Student: The feature that stands out at this site is an exposed tryptophan on a loop of the target, a methyltransferase family protein from flowering plants. The binder is a small helical protein of 78 residues.
Target sequence: MVEAYDSDELRIFDNMYDEGGALGLQFGTGALAIFLQKTFDVDITTSDFDDEEVEENIAHNCRANGVSPVLPHIRHSWGDKFPTSDPDWDLIIASDILLYVKQYPNLIKTLSYLLKSYKIRDKKTGSEAQAPWPAFLMSWRRRIGKEDEAVFFSGCEDAGFAVEHLGSRVYCISLSKT
Starting binder: MSFQETFNSLLEIAASHGNPEDFLETVKYMYLALVTIKRFAAPRLSPKTRKKLEDMLEEFRDFLKSFDGDDFEDFLRD

The two are predicted to dock like this:
């Protein structure tokens, strides 16, 4: 039997960046992506810096948790040329990624590519609802000074993004309307 | 999938990496990710998927309050 076909397929890019982070379970394991895959009908790609060990660890955890085939993975360091053209991820999710202030310009460059090059797959769906796509959704536990953290948010605004504090430690970064 | 089945999957991942404190932090971040998805994705989600997400969020919240109490509420306020 074929179901009705306004299915809510959400494409998520789970971008983690860890050069030896204190939250080892949370980074490099694929835990959030595997949880989302097992719980919802979503199309997930994982990503971390260019490291084969991280990619294999995520693949191992996919297999151990019955996710087959393993989730697609993109090894990509912020600021580098992105390996695929025509990105179509509706949502980019990241946790605890603002540790390295010197990397903020590189992160913003990558975000600019992913968000500004976004191609709408379903042209009619967005016209009838105020959809926030594409968006970067970030959760962040403050471990640096407020002034350093503000450098990132100001940089996003300078790059043409709107920054919204949603509450708790969650921020949404999306294209500015004007 | 039930909350308990989902939670057991997370436990298996955590056990492979051996740190219970990292597990609790992972559960907190997953809760925040789900809240975020609900806020921004709800118009795209079917009513069935939306209800599943809402039920799951309630179960995560109850679990985290029972285990982490005041620290969880402090986490939410920041």
């Amino acid at each position: 039997m074929v179901e009705a076909y306004d299915s809510d397929e959400l494409r998520i890019f789970d971008n983690m960046y860890d050069e030896g982070g204190a939250l080892g379970l949370q980074f490099g394991t694929g835990a959030l992506a595997i949880f989302l895959q097992k719980t919802f009908d979503v199309d997930i790609t994982t990503s971390d810096f260019d490291d084969e060990e991280v990619e294999e660890n995520i693949a191992h955890n996919c297999r151990a948790n019955g996710v087959s085939p393993v989730l697609p993975h993109i090894r990509h360091s912020w600021g580098d040329k992105f390996p695929t053209s025509d990105p179509d991820w509706d949502l980019i999710i990241a946790s605890d990624i603002l540790l390295y202030v010197k990397q903020y310009p590189n992160l913003i460059k990558t975000l600019s590519y992913l968000l500004k090059s976004y191609k709408i797959r379903d042209k009619k769906t967005g016209s009838e609802a105020q959809a926030p796509w594409p968006a970067f959704l970030m959760s962040w536990r403050r471990r640096i000074g407020k002034e350093d953290e503000a450098v990132f948010f100001s940089g996003c605004e300078d790059a043409g993004f709107a920054v919204e504090h949603l509450g708790s430690r969650v921020y949404c970064i999306s294209l500015s309307k004007t | 999938m039930s909350f308990q089945e989902t939670f057991n999957s997370l436990l298996e991942i955590a056990a492979s990496h051996g740190n219970p404190e990292d597990f609790l932090e992972t559960v907190k971040y997953m809760y925040l990710a789900l809240v975020t998805i609900k806020r921004f994705a709800a118009p795209r989600l079917s009513p069935k998927t939306r209800k599943k997400l809402e039920d799951m969020l309630e179960e995560f919240r109850d679990f985290l309050k029972s285990f982490d109490g005041d620290d969880f509420e402090d986490f939410l306020r920041d």
What surrounds that tryptophan?

Tutor: It is Trp133 of the target. In the starting model, the binder's Arg44, on helix 2, lies against it and forms a salt bridge with the target's Asp90. Further along helix 2, the binder meets target strand residues such as Ser95 and Leu137, while helix 1 leans on the target's Phe35. All these structures are modelled, and every verdict on binding is computed too, from how a structure prediction model rates the interface; nothing here is measured.

Student: Take Ser9 to Thr on helix 1 with Tyr29 to Arg on helix 2. Ser9 makes only slight contact with the target's Lys38 and Asn65, and Tyr29 rests on Ser95 and Ser139. How does this variant do?

Tutor: It is predicted to bind about as well as the start, so the start remains the current lead. Thr9 gains a hydrogen bond to the target's Asn65. Arg29 gains a salt bridge with Asp96 but leaves Ser139 and sits near Arg143. That like charge may offset some of the gain.

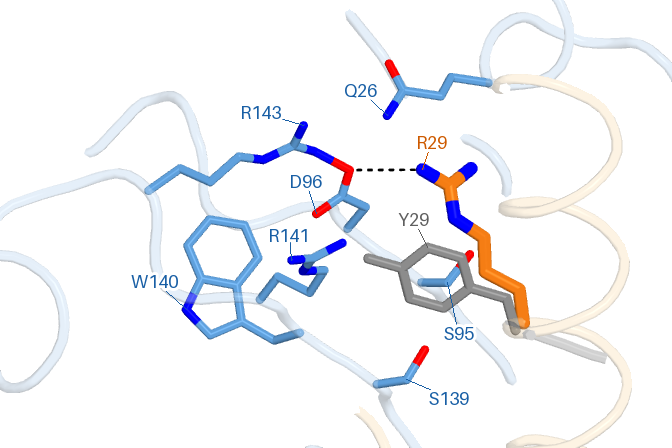
Tyr29 to Arg near the target's Ser95, Asp96, Ser139 and Arg143, with the old side chain gray, the new one orange and the target's residues blue. These views use one predicted model apiece and draw its polar contacts as dashes; some don't hold up in repeat predictions, and the text doesn't count them.

Student: Next, Ala41 to Phe on helix 2, where the alanine just grazes the target's Leu10 and Trp133.

Tutor: This variant is predicted to bind better, and it becomes the current lead. Phe41 lies against the target's Leu10, Asp90, Leu91 and Trp133. A large aromatic side chain probably covers this mostly nonpolar patch in a way that alanine is too small to do.

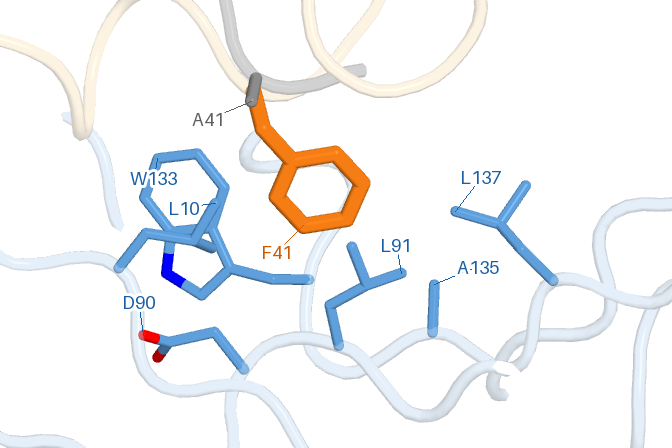
Ala41 to Phe beside the target's Leu10, Asp90, Leu91 and Trp133.

Student: What about Leu10 to Tyr on helix 1, together with Phe41 to Leu? The binder's Leu10 touches the target's Phe35.

Tutor: The pair is disfavored by the calculation, and the current lead stays. The model cannot place this complex with confidence, so there are no new contacts to interpret. Leucine lacks the aromatic ring that Phe41 offers Trp133, which may contribute, but the swap at position 10 could be equally to blame.

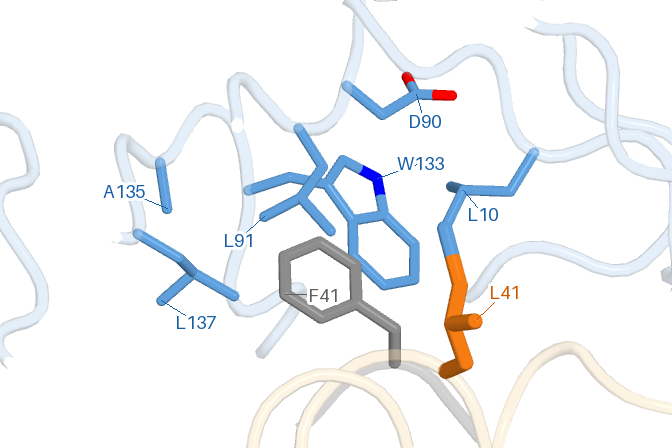
Phe41 to Leu beside the target's Leu10, Asp90, Leu91 and Trp133.

Student: And Phe40 to Val with Thr49 to Leu? Phe40, on helix 2, covers the target's Pro132 and Leu166. Thr49, on helix 3, hydrogen-bonds to Asp8 and touches the target's Phe40.

Tutor: That variant is a poorer predicted binder and is set aside. Again the predicted placement is too uncertain to read. Valine is smaller than phenylalanine, and leucine's side chain cannot hydrogen-bond to Asp8; either loss could matter, and the pair does not separate them.

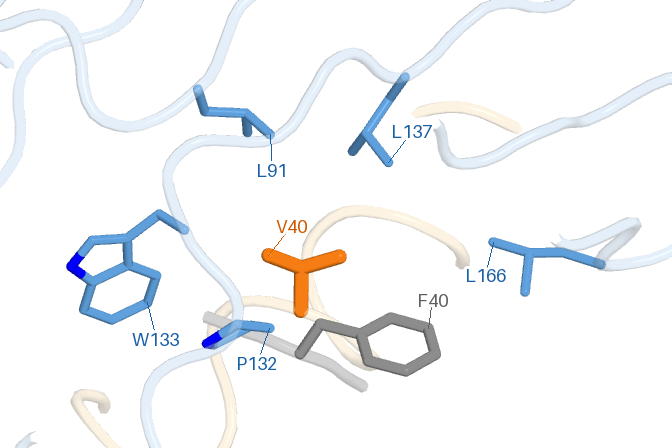
Phe40 to Val near the target's Pro132, Trp133 and Leu166.

Student: Suppose Phe40 becomes Trp instead, along with Leu76 to Thr on helix 4, where the leucine lightly meets Ser168.

Tutor: The calculation sees no real difference, so the current lead is unchanged. Trp40 keeps Leu166 but not Pro132, and Thr76 has no lasting contact. The binder's Asp78 also loses its salt bridge with Arg169. Keeping a large aromatic at position 40 may help to hold the level.

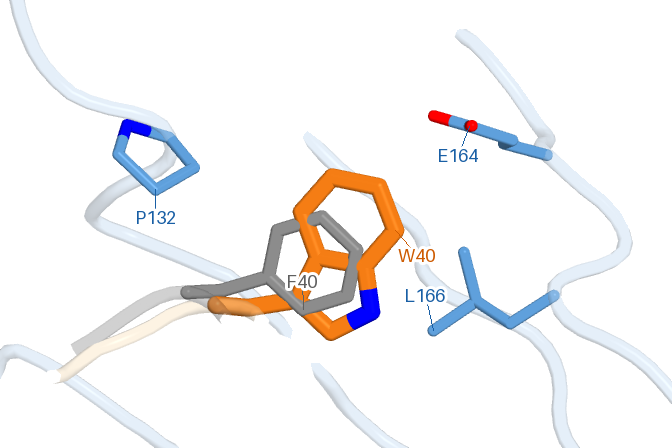
Phe40 to Trp near the target's Pro132, Glu164 and Leu166.

Student: Now Thr36 to Trp, in the middle of helix 2, where the threonine sits on the target's Leu137.

Tutor: It comes out about level, and the lead does not change. Trp36 reaches Leu91, Ala135, Leu137, Leu166 and Cys172. Meanwhile the binder's Met30 loses Ala31, Leu34 loses Phe35 and Phe40 loses Leu166. The bulky newcomer's gains are perhaps cancelled by its neighbors' losses.

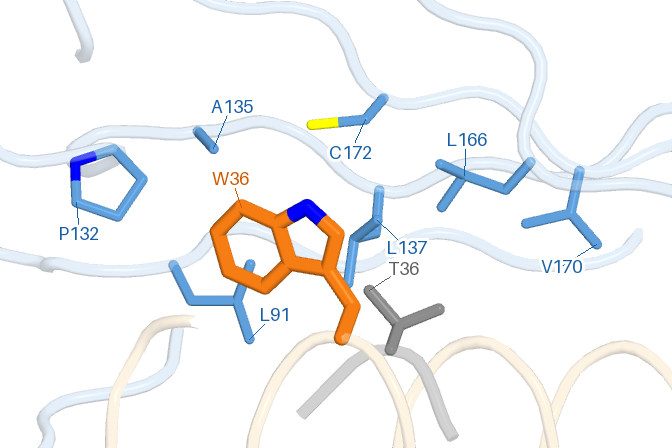
Thr36 to Trp among the target's Leu91, Ala135, Leu137, Leu166 and Cys172.

Student: Back at position 41, how about Phe41 to His, alone?

Tutor: It is predicted to bind worse, so Phe41 stays in the current lead. No trustworthy placement emerges, but as a single swap it puts the loss squarely on this position. Histidine is aromatic too, yet smaller and more polar, which probably suits Leu10, Leu91 and Trp133 less well.

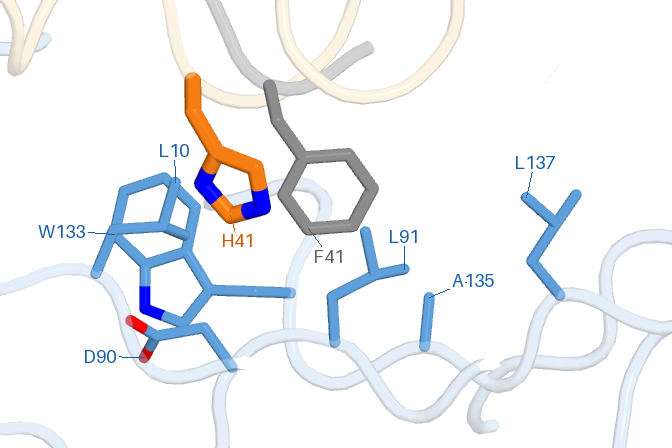
Phe41 to His beside the target's Leu10, Asp90, Leu91 and Trp133.

Student: Then Pro43 to Ile, near the end of helix 2, with Phe75 to Tyr on helix 4. Pro43 brushes Lys124 and Trp133; Phe75 hydrogen-bonds to Ser168 through its backbone.

Tutor: This variant is predicted to bind about equally well, and is not carried forward. Ile43 settles on Trp133, and Tyr75 touches Ser168 without that hydrogen bond. Two salt bridges disappear, Arg44 with Asp122 and Asp78 with Arg169, which may balance the added nonpolar contact.

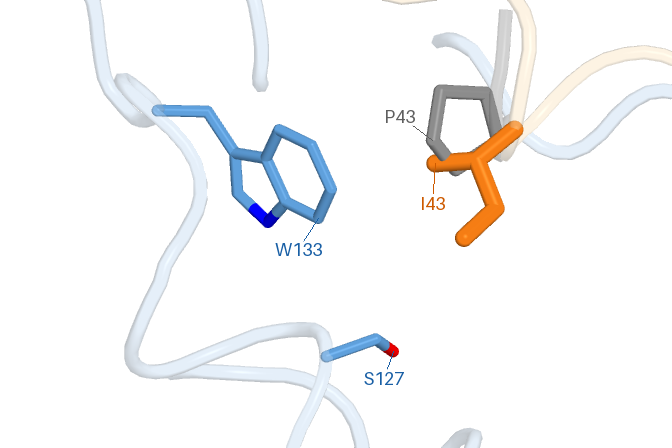
Pro43 to Ile near the target's Ser127 and Trp133.

Student: Consider Tyr29 to Phe and Met30 to Tyr, neighbors on helix 2. In the current lead, Tyr29 lies on Ser139 and Arg141, and Met30 on Ala31, Leu32 and Phe35.

Tutor: The pair is favored by the calculation and becomes the current lead. The binder shifts in its predicted pose. Phe29 now meets Leu32, Ile93, Ser95, Leu137, Met138, Ser139 and Val170, while Tyr30's side chain hydrogen-bonds to the backbone of Leu32. Losing a polar hydroxyl probably suits residue 29 to this largely nonpolar pocket, though the shares of the two swaps are unknown.

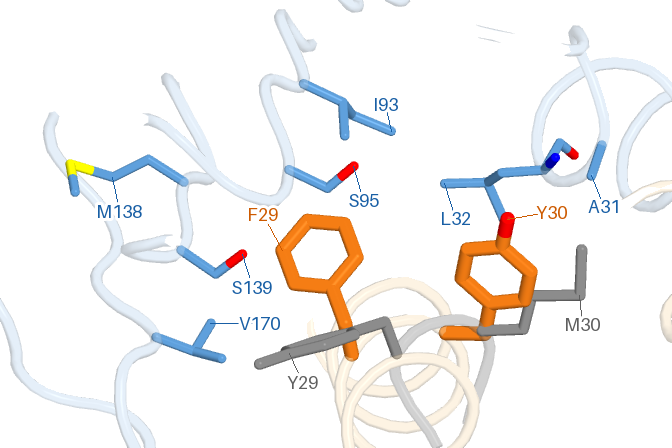
Tyr29 to Phe and Met30 to Tyr near the target's Leu32, Ile93, Ser139 and Val170.

Student: What follows from Arg44 to Tyr with Leu45 to Met? Arg44 pairs with Asp90, hydrogen-bonds to Glu9 and covers Trp133. Leu45, in the loop after helix 2, touches Asp8 and the target's Leu10.

Tutor: A poorer predicted binder results, and the current lead stands. Tyr44 retains only Trp133, and Met45 has no stable contact. Tyrosine cannot replace arginine's charge pairing with Asp90, a plausible part of the loss, but the swap at 45 is mixed in.

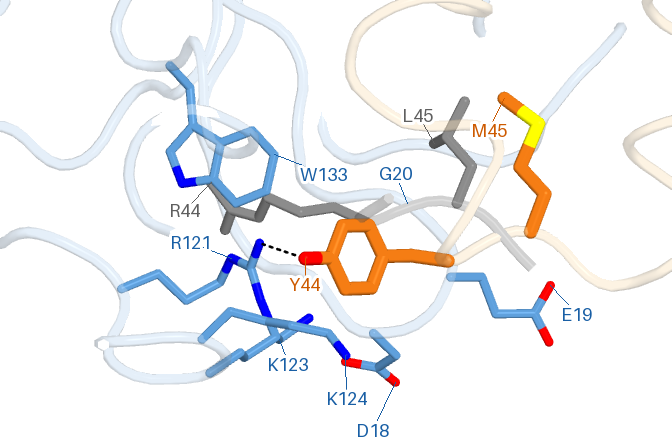
Arg44 to Tyr near the target's Arg121, Lys123, Lys124 and Trp133.

Student: Try three together: Ala14 to Leu on helix 1, and Ala33 to Val and Arg44 to Leu on helix 2. Ala14 is at the edge of Ala31, and Ala33 at the edge of Leu137.

Tutor: The triple is predicted to bind better and is the new current lead. Leu44 gives up the salt bridge but covers Glu9, Leu10, Asp90, Lys123 and Trp133, with backbone hydrogen bonds to Glu9 and Leu10. Val33 rests on Leu137; Leu14 finds no lasting contact. A compact nonpolar side chain may suit position 44, though no variant isolates it.

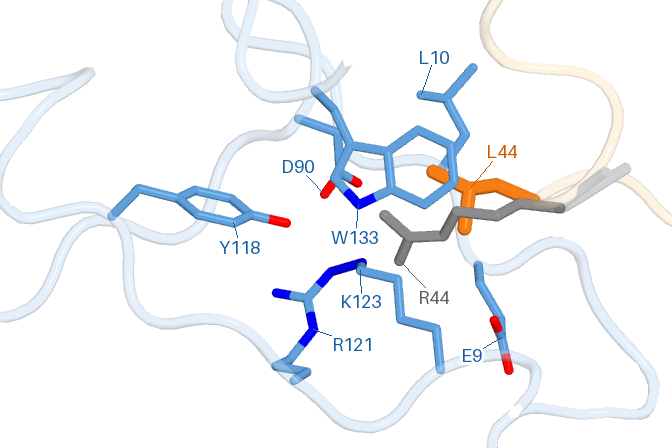
Arg44 to Leu near the target's Glu9, Leu10, Asp90 and Trp133.

Student: And Ile37 to Met on helix 2 with Phe75 to Asn on helix 4? Ile37 touches the target's Leu10 and Leu91, while Phe75 now has no stable contact.

Tutor: This pair is predicted to bind better, and it is carried forward as the current lead. The contacts do not explain why: Met37 keeps Leu10 but loses Leu91, and Asn75 touches nothing steadily. Elsewhere, Leu76 gains a backbone hydrogen bond with Ser168.

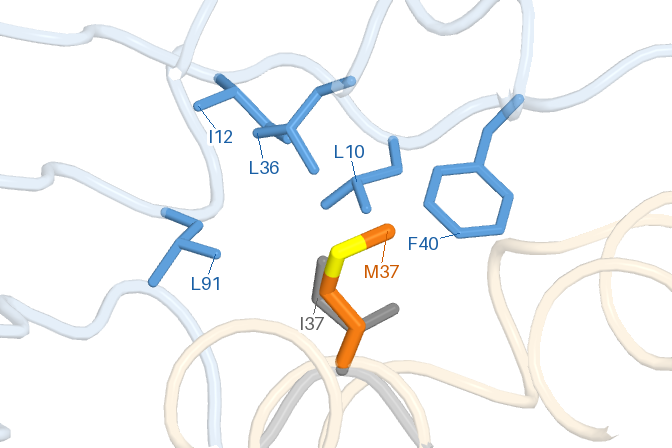
Ile37 to Met near the target's Leu10, Leu36, Phe40 and Leu91.

Student: That bond is at Leu76. What if Leu76 becomes Gln?

Tutor: The prediction barely registers it; the two designs are about even, and the lead is kept. Gln76 loses the hydrogen bond with Ser168 and has no stable target contact. This end of the binder may simply contribute little.

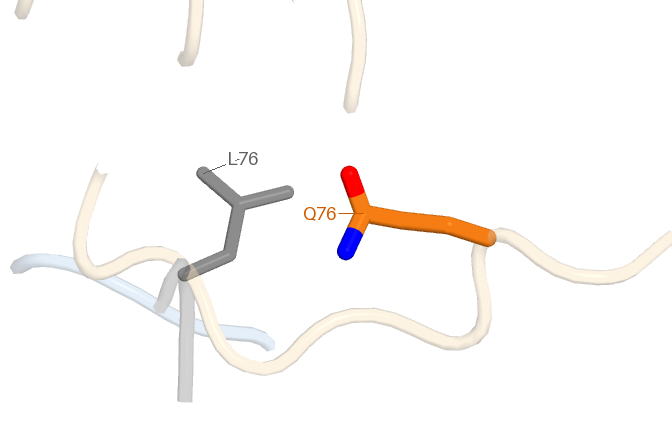
Leu76 to Gln, with the old binder laid onto the new pose and no target residue close enough to be drawn.

Student: Now Tyr30 to His. Tyr30 hydrogen-bonds to the backbone of Leu32 and lies on Leu32 and Phe35.

Tutor: The calculation disfavors it, so Tyr30 remains. His30 still touches Leu32 and Phe35 but lacks the hydrogen bond. As the packing partners are unchanged, that missing bond is a reasonable suspect.

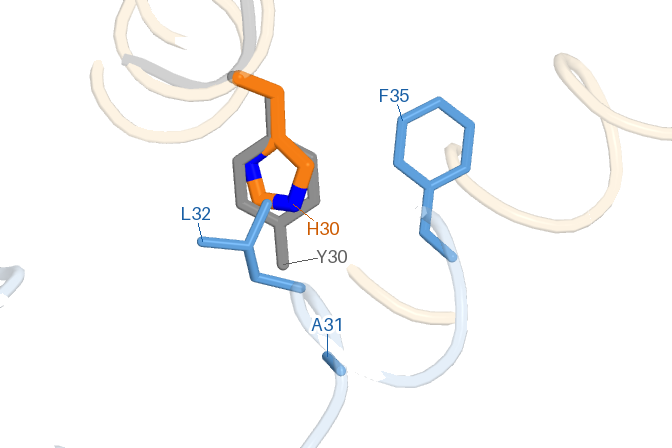
Tyr30 to His near the target's Ala31, Leu32 and Phe35.

Student: In the loop after helix 2, consider Ser46 to His. Ser46 touches Asp6 and hydrogen-bonds to Asp8 through both backbone and side chain.

Tutor: Predicted binding is about the same, and the current lead is unaltered. His46 keeps the backbone hydrogen bond to Asp8 but loses the side-chain one and the contact with Asp6. The surviving backbone bond may be enough here.

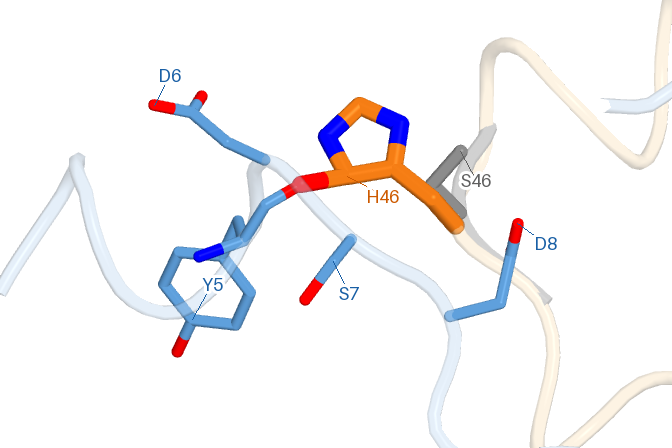
Ser46 to His near the target's Asp6, Ser7 and Asp8.

Student: Pro43 to Leu, this time as a lone swap?

Tutor: Again there is no clear change, and Pro43 stays in the lead. Both side chains lie against Trp133, so one nonpolar group probably just stands in for another.

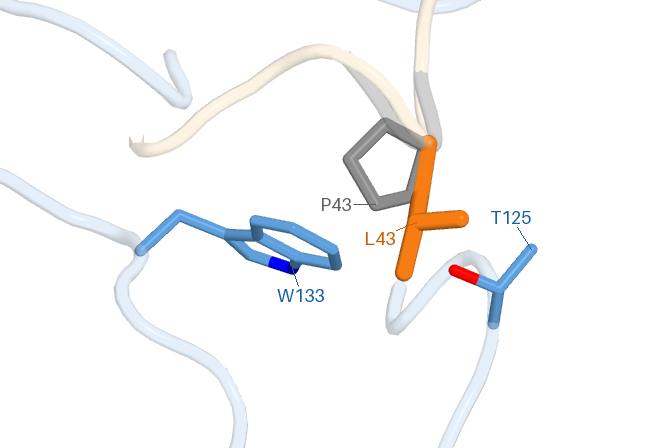
Pro43 to Leu near the target's Thr125 and Trp133.

Student: Finally, Phe41 to Trp with Leu45 to Lys. Phe41 now also reaches Ala135, and Leu45 sits on Asp8 and the target's Leu10.

Tutor: This variant is predicted to bind far worse, and is dropped. Trp41 keeps Leu10 but trades Asp90, Leu91, Trp133 and Ala135 for the target's Phe40 and Val42. Lys45 keeps only Asp8, and Leu44 loses its backbone hydrogen bonds. Tryptophan may be too large for the place Phe41 fills, though Lys45 could share the blame.

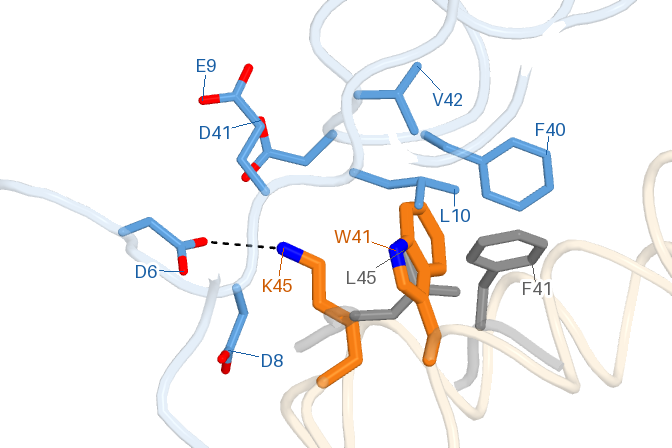
Phe41 to Trp and Leu45 to Lys near the target's Asp8, Leu10, Phe40 and Val42.

Student: So which design finishes best?

Tutor: The one completed by Ile37 to Met and Phe75 to Asn. It also carries Ala14 to Leu, Tyr29 to Phe, Met30 to Tyr, Ala33 to Val, Ala41 to Phe and Arg44 to Leu, and is predicted to bind far better than the start.
Final binder: MSFQETFNSLLEILASHGNPEDFLETVKFYYLVLVTMKRFFAPLLSPKTRKKLEDMLEEFRDFLKSFDGDDFEDNLRD

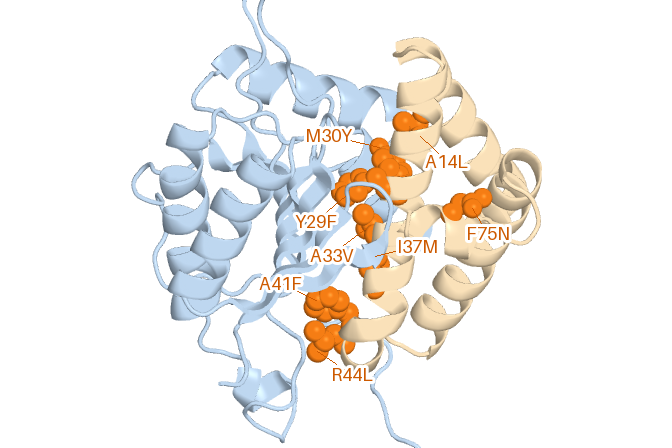
The whole final complex, with the target pale blue, the binder pale orange and the side chains that differ from the start as orange spheres.

Student: What does this target want from a binder, then?

Tutor: The predictions favor a mostly nonpolar helix 2. Position 41 is the clearest case: phenylalanine beats alanine and histidine in single swaps, and variants with leucine or tryptophan there also do worse, though each carries a second swap. Position 30 favors tyrosine over histidine, probably for its hydrogen bond to Leu32. Phenylalanine at 29 and leucine at 44 look suitable for the strand residues and for the patch around Trp133, but both arrive in combinations. A large aromatic at 40 seems wise, with the same doubt.

Position 43 tolerates various nonpolar side chains, and 46 and 76 tolerate change. What to avoid is a small or more polar residue at 41, and, more tentatively, replacing Leu45, since both variants that do so fare worse alongside another swap. More contacts alone are no guarantee, as Trp36 shows. Whether any of these designs really binds remains unknown.